# Side-chain replacements in a minibinder against a bacterial lysozyme

The site on this bacterial lysozyme posed a problem of mixed chemistry. Its helices and adjoining loops placed alanine, leucine, proline and aromatic side chains beside polar and charged groups. Covering nonpolar surface generally favors association, whereas taking water away from a polar group carries a cost that new interactions must repay.

A 63-residue helical minibinder was varied against this site in a ranked series, with each candidate built from the running best and compared with it. All structures and outcomes were computational predictions, and none was measured in a laboratory. Replacements always refer to the binder, and lysozyme residues are marked as the target's.

Target sequence: MTTPTTNTTDHLAIAATIVAEFEGCRLEAYRCPAGVWTIGIGTTRTPDGAPIRPGMRIDADTAEAWLRHDLEAFDRAVDRLVTVGLTVHQRAALVSFTYNVGVTAFAGSTLLRKLNAGDYLGAAAEFPRWNRAGGRVLAGLTRRRAAERALFLTPPAA

Starting binder sequence: MRGLSDRELIRLMREAWRRGDGYAFIKYVREFFRRNPDELEAVLARVPDLEEYARYVNRRFAQ

Predicted starting complex, target first:
């Protein structure tokens, strides 16, 4: 069932906003550490599939729109893996989470198992557990998980 | 947002959460984080109202 929204209820727009906060944004093309031409919020191809070129510049609204396009694959993964109903906010939070931790990690997570069992509050409580890299708790991940959990718990607009 | 105190920003963040305006909620979170990166987790721990969320879940998903 589709619950399309007009303005502030578009889950990909919401997801792009939260991802941009924690990933950063550069408005001029740059080479990522792997040598790939990148722009905006991690974008390596325009929505039309064209590569990013040296000297290319975009504005912040374009960077966010391109991130929303990039997030479509993660949105499809969330849609495929979650077997229960999701609000716009829950879907946005899961897209942001999955973008950060990866589809394989989300698919195997206790968060997803609890969610698919209908345990929405139990799933929400799993977000804070995903705050480690290399066995160490990272404050940046803790903050990101807190924002995703709070969004996940946000009721839909009246 | 430039004229808002931190206290006002937290209030608006909570109000956006309560009314279900996830986009406004995240925009207030972004501004608060920009100002106070080390305090964000503590503020976000206090924003969700689990009793209100439980009432929503009962109306929407409990069938």
């Amino acid at each position: 069932m589709t619950t399309p929204t007009t303005n502030t209820t578009d889950h990909l727009a919401i997801a792009a906003t939260i991802v941009a906060e924690f990933e950063g944004c550069r408005l001029e093309a740059y080479r990522c550490p792997a040598g790939v031409w990148t722009i905006g919020i991690g974008t390596t191809r325009t929505p039309d599939g064209a590569p990013i070129r040296p000297g290319m510049r975009i504005d912040a609204d374009t960077a966010e729109a391109w991130l929303r396009h990039d997030l479509e694959a993660f949105d499809r993964a969330v849609d495929r893996l979650v077997t229960v109903g999701l609000t716009v906010h829950q879907r946005a939070a899961l897209v942001s989470f999955t973008y950060n931790v990866g589809v394989t990690a989300f698919a195997g997570s206790t968060l997803l198992r609890k969610l698919n069992a209908g345990d929405y509050l139990g799933a929400a409580a799993e977000f804070p557990r995903w705050n480690r890299a290399g066995g160490r708790v990272l404050a940046g991940l803790t903050r990101r998980r807190a924002a995703e959990r709070a969004l996940f718990l946000t009721p839909p607009a009246a | 947002m430039r004229g808002l105190s931190d206290r006002e920003l937290i209030r608006l963040m909570r109000e956006a959460w309560r009314r279900g305006d996830g986009y406004a909620f995240i925009k207030y979170v972004r501004e608060f984080f920009r100002r106070n990166p080390d305090e964000l987790e503590a503020v976000l721990a206090r924003v969700p109202d689990l009793e209100e969320y439980a009432r929503y879940v009962n109306r929407r998903f409990a069938q």

## L40Y/L44K/F61H

Predicted binding was greatly reduced by L40Y/L44K/F61H, and the starting design remained the running best. L40 had rested against target F22 and R143, L44 against target A146 and A147, and F61 against target Y120. The candidate could not be placed reliably. A charged lysine facing alanines was plausibly costly, although its effect could not be separated from the others.

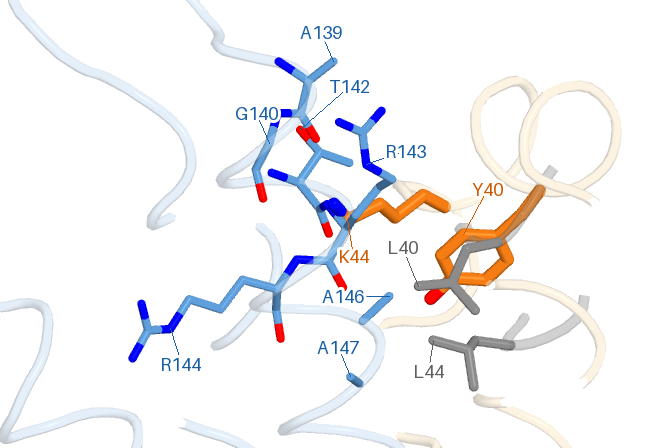
L44K and L40Y overlaid on the earlier pose near target R143, A146 and A147, with old side chains gray, new ones orange and target residues blue. Throughout, dashed lines are the polar contacts of just the one model drawn; only those that persist from model to model count as bonds in the text.

## L4Y/W17A/R30L

L4Y/W17A/R30L was predicted to destabilize the complex and was dropped. L4 had no persistent partner, but W17, in the first helix, had covered target L153, T154 and P155 and hydrogen-bonded to target T154 and the A150 backbone. R30 had formed a salt bridge with target E21. No dependable pose emerged, leaving loss of the tryptophan ring as one possible cause.

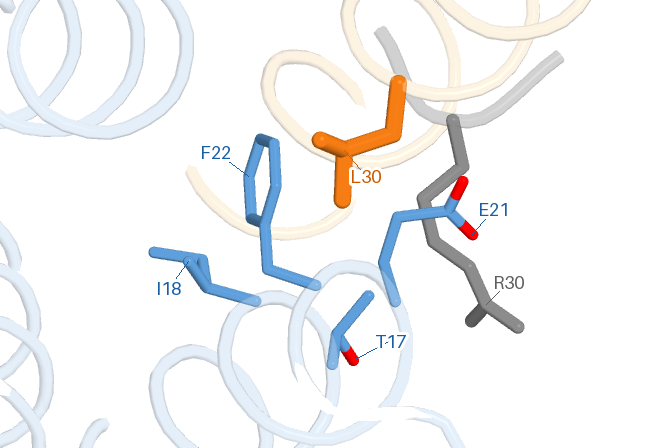
R30L beside target T17, I18, E21 and F22.

## W17T/P37Q

With W17T/P37Q, predicted binding was sharply reduced, so the starting design stood. P37, in the third helix, had only grazed target R143. Threonine is too small to span the surface that W17 had covered, which suggested an explanation, but the candidate's placement was uncertain and the proline replacement may also have mattered.

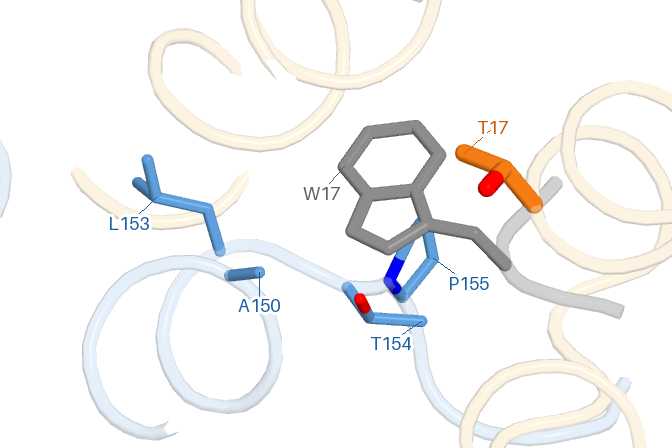
W17T with target A150, L153, T154 and P155.

## W17N/R19A/Y53E

The W17N/R19A/Y53E candidate showed greatly reduced predicted binding and was set aside. R19 had merely brushed the target's tail, whereas Y53, in the fourth helix, had lain against target Y120, L121 and L153 and hydrogen-bonded to target Q90. No trustworthy pose was obtained. Exchanging the aromatic W17 and Y53 for polar residues probably left nonpolar surface poorly covered.

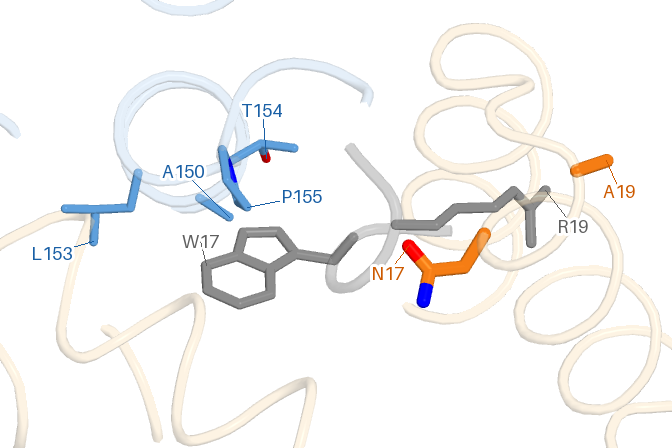
W17N and R19A overlaid on the earlier pose, with target A150, L153, T154 and P155.

## F33S/P48I

F33S/P48I greatly improved predicted binding and became the running best. In the second helix, F33 had contacted target E21, F22 and R143, while S33 hydrogen-bonded to that glutamate. Binder P37 now met target R143, and binder D38 formed a salt bridge with it. In the loop, P48 had touched target A150 and L153, and I48 retained the alanine contact. Removing the ring may have let the third helix settle closer, or isoleucine may have suited the loop better. Neither replacement was tested alone.

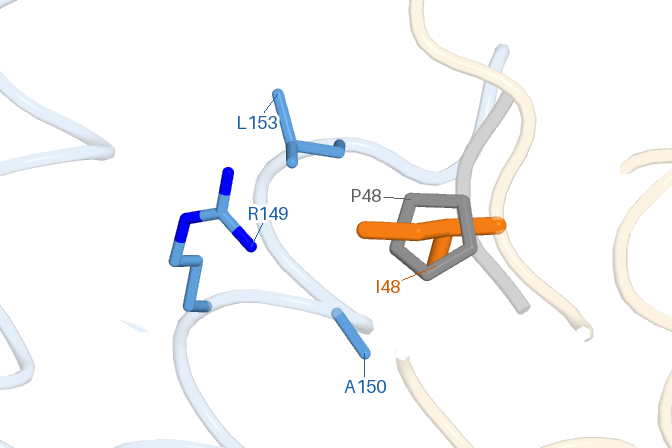
P48I near target R149, A150 and L153.

## Y53F

Y53F was predicted to stabilize the complex further and was carried forward. Removing the hydroxyl ended the hydrogen bond to target Q90, but the ring kept target L121 and L153 and added target Y120, which binder V57 also reached. The improvement came despite lost polar interactions at binder W17, S33 and D38. A wholly nonpolar ring apparently suited this leucine-rich patch better.

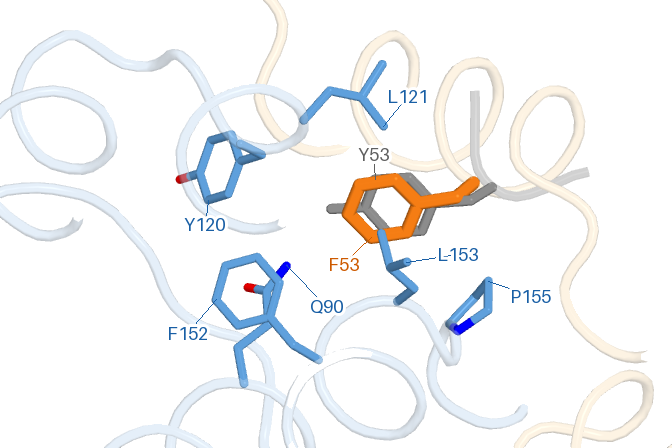
Y53F among target Q90, Y120, L121 and L153.

## R19Y/F53H

Predicted binding was reduced by R19Y/F53H, which was not retained. Position 19 stayed at the margin of the target's tail. H53 contacted target L121 and L153 and hydrogen-bonded to the latter's backbone, but lost target Y120. The smaller, more polar ring was the likelier cause, consistent with a preference for hydrophobic coverage here.

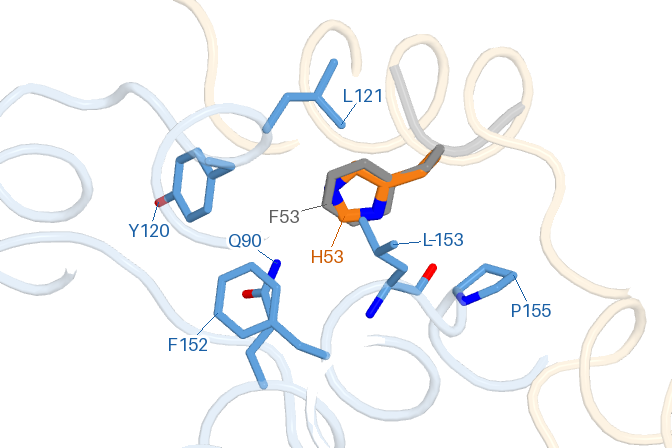
F53H among target Y120, L121, F152 and L153.

## I26L/I48F/F61G

I26L/I48F/F61G was predicted to destabilize the complex severely and was discarded. L26 kept the partners of isoleucine and added target I14, and F48 likewise added target R149. Glycine, however, gave up the hold of F61 on target G85, L86, T87 and Y120. That loss may have outweighed the additions, although a poorer fit at 26 or 48 was also possible.

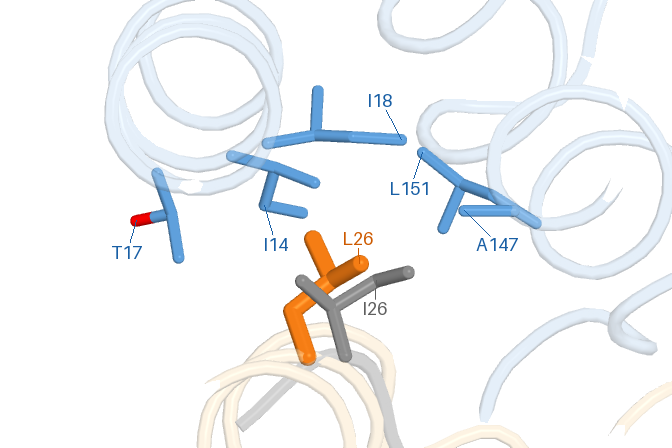
I26L beside target I14, T17, I18 and L151.

## L50F

L50F alone greatly reduced predicted binding, and leucine was kept. Both side chains met target L153 from the fourth helix, and the ring also reached target R149, while binder F61 lost target L86. These modest shifts did not explain so large an effect. The position may have required the size and shape of leucine.

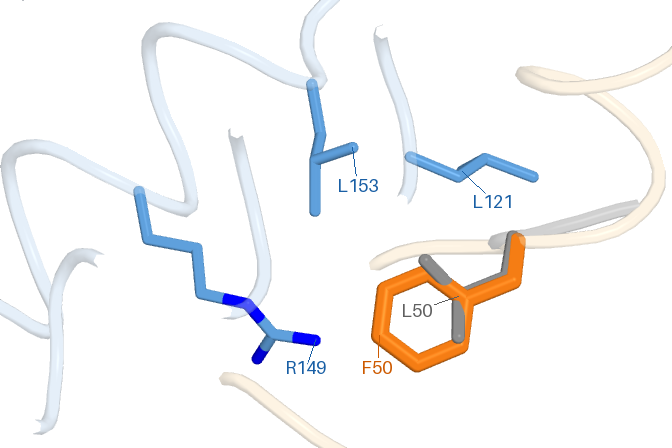
L50F near target L121, R149 and L153.

## V57L

After V57L, predicted binding was essentially unchanged, and the running best kept valine. Leucine extended the contact with target Y120 to target L121, while binder Y56 lost target P155 and binder F61 lost target G85. Gains and losses along the fourth helix and elsewhere seemed to balance.

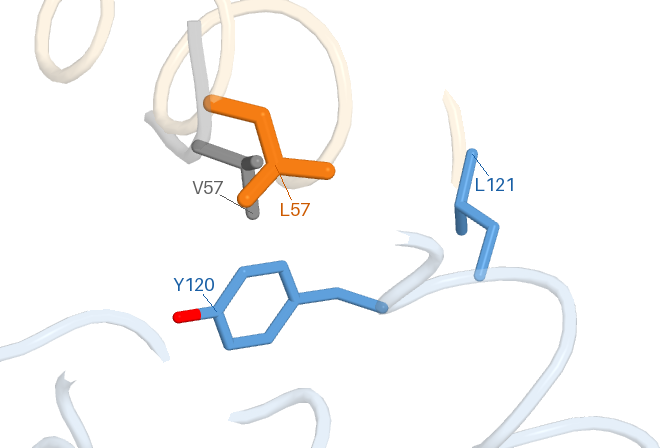
V57L beside target Y120 and L121.

## K27T

K27T made no appreciable difference to predicted binding and was not adopted. Lysine and threonine each only skimmed target T17, suggesting that this position in the second helix contributed little to the interface.

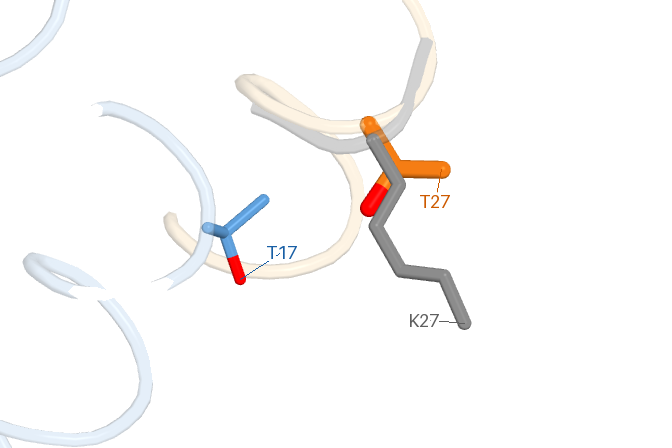
K27T near target T17.

## G20Y/Y23I/F61H

A large reduction in predicted binding followed G20Y/Y23I/F61H, leaving the running best in place. The backbone of loop residue G20 had hydrogen-bonded to target H89 and A157. Y20 lost those bonds and lay against target P155, P156 and A157. Position 23 still met target I14, but H61 kept only target Y120. Both a disturbed glycine loop and poorer coverage at 61 were plausible causes.

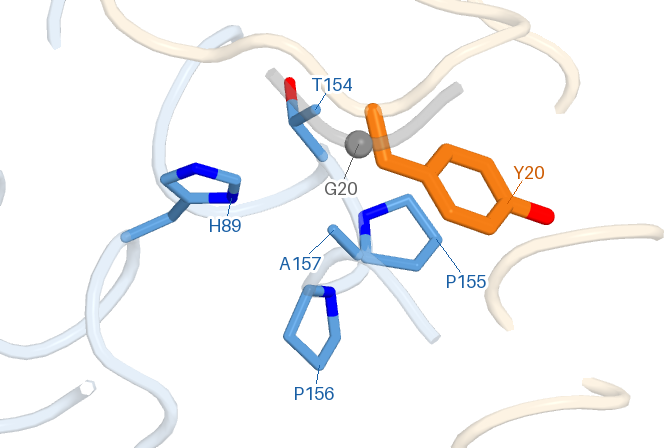
G20Y with target H89, P155, P156 and A157.

## L40F/L50G/F61I

L40F/L50G/F61I was predicted to destabilize the complex strongly and was not kept. F40 retained target R143 and added target A146, but neither G50 nor I61 held a lasting contact. Binder I48 also lost target L153, and binder F53 lost target Y120. The pattern suggested a loosened fourth helix, for which extra bulk at 40 did not compensate.

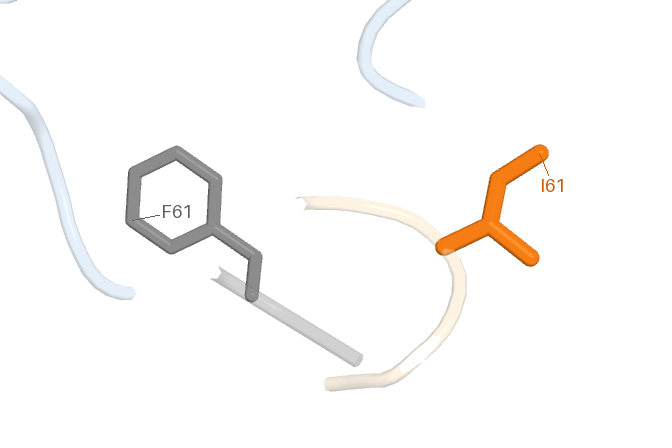
F61I with the old binder overlaid on the new pose and no target residue near enough to draw.

## Y23E/R30L/E41V

Predicted binding was improved by Y23E/R30L/E41V, which became the running best. E23 met target I14 as tyrosine had, and position 41 remained peripheral. L30 gave up the arginine's salt bridge to target E21 but lay against target T17, E21 and F22, while binder R34 packed against that glutamate and paired with its charge. Leucine may have supplied nonpolar coverage while R34 satisfied the acid, although no replacement was isolated. The result also suggested that R30L had not been the main liability in L4Y/W17A/R30L.

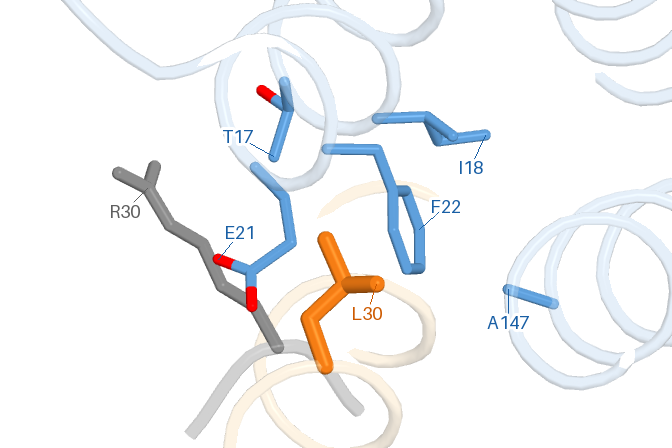
R30L among target T17, I18, E21, F22 and A147.

## R34H

R34H left predicted binding about unchanged, so arginine stayed. Histidine lost the salt bridge to target E21 and scarcely reached that residue. The charge pair therefore appeared dispensable, perhaps because water could solvate the glutamate equally well.

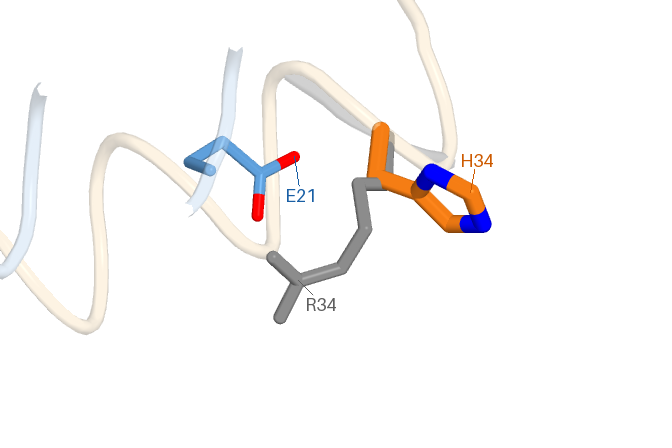
R34H beside target E21.

## L30N/I48V

The L30N/I48V candidate had reduced predicted binding and was dropped. N30 hydrogen-bonded to the backbone of target T17 and still met target E21, but lost target F22. V48 contacted target A150 and L153, as isoleucine had. An amide was plausibly a poor substitute for leucine beside an aromatic ring, although binder W17 and G20 also lost hydrogen bonds to the target backbone.

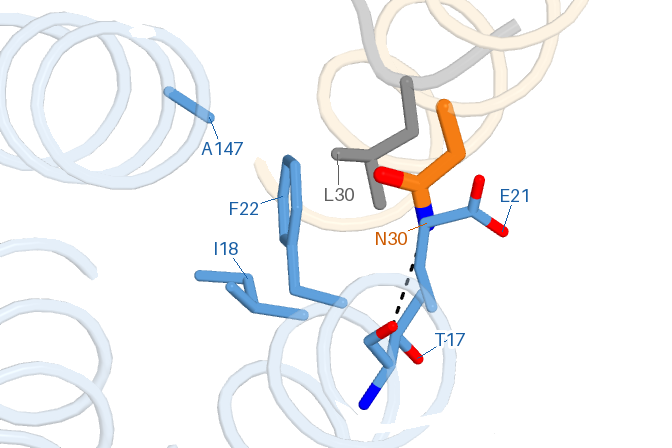
L30N among target T17, I18, E21 and F22.

## I48V/R60E

With I48V/R60E, predicted binding was effectively unchanged, and the running best was retained. Valine again preserved the contacts with target A150 and L153. R60 had only brushed target T87 and P156, and E60 had no consistent partner. Unless these replacements offset each other, valine was tolerated, pointing to L30N as the main cause of the preceding reduction.

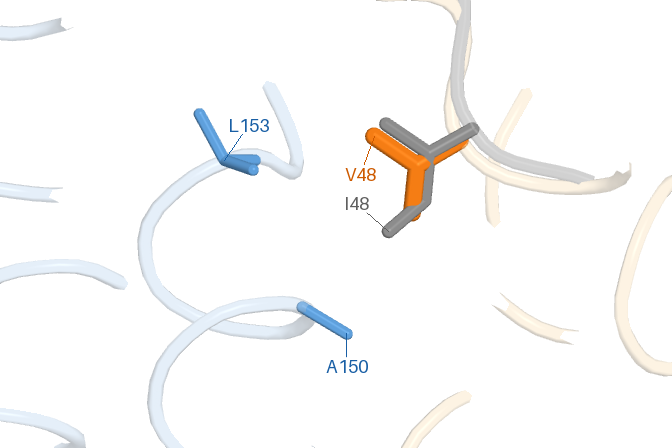
I48V beside target A150 and L153.

## The overall best design and what the predictions favored

The overall best design combined F33S/P48I, Y53F and Y23E/R30L/E41V. Its predicted binding was greatly improved over the start, and its interface was modelled with confidence.

Final binder sequence: MRGLSDRELIRLMREAWRRGDGEAFIKYVLEFSRRNPDELVAVLARVIDLEEFARYVNRRFAQ

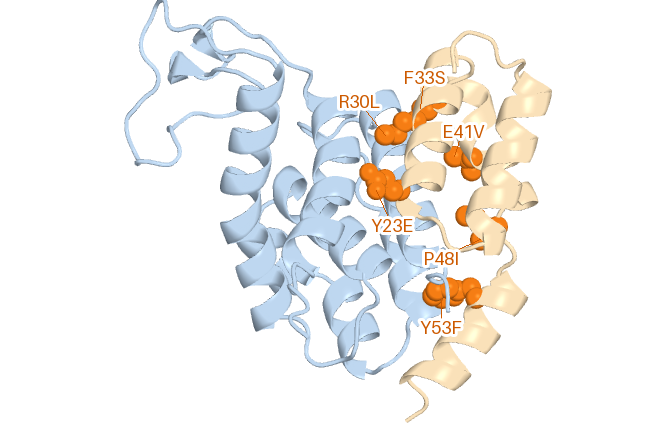
The final complex, with the target pale blue, the binder pale orange and side chains differing from the start as orange spheres.

The predictions favored closely fitted nonpolar coverage around target A150, L153 and Y120. On the binder, this meant tryptophan at 17, leucine at 44 and 50, isoleucine or valine at 48, and phenylalanine at 53 and 61. Single replacements supported the choices at 50 and 53, while the others rested on combined changes. The favored design also had glycine at 20 for backbone hydrogen bonding, leucine at 30 against target F22, and a small residue at 33.

The predictions disfavored candidates that removed the large rings at 17 or 61, put polar side chains at 44 or 53 or asparagine at 30, enlarged 20, or departed from leucine at 50. Positions 27, 34, 57 and 60 tolerated the replacements tried. Added contacts or hydrogen bonds did not reliably improve predicted binding, which appeared to depend more on hydrophobic side chains of suitable size and shape.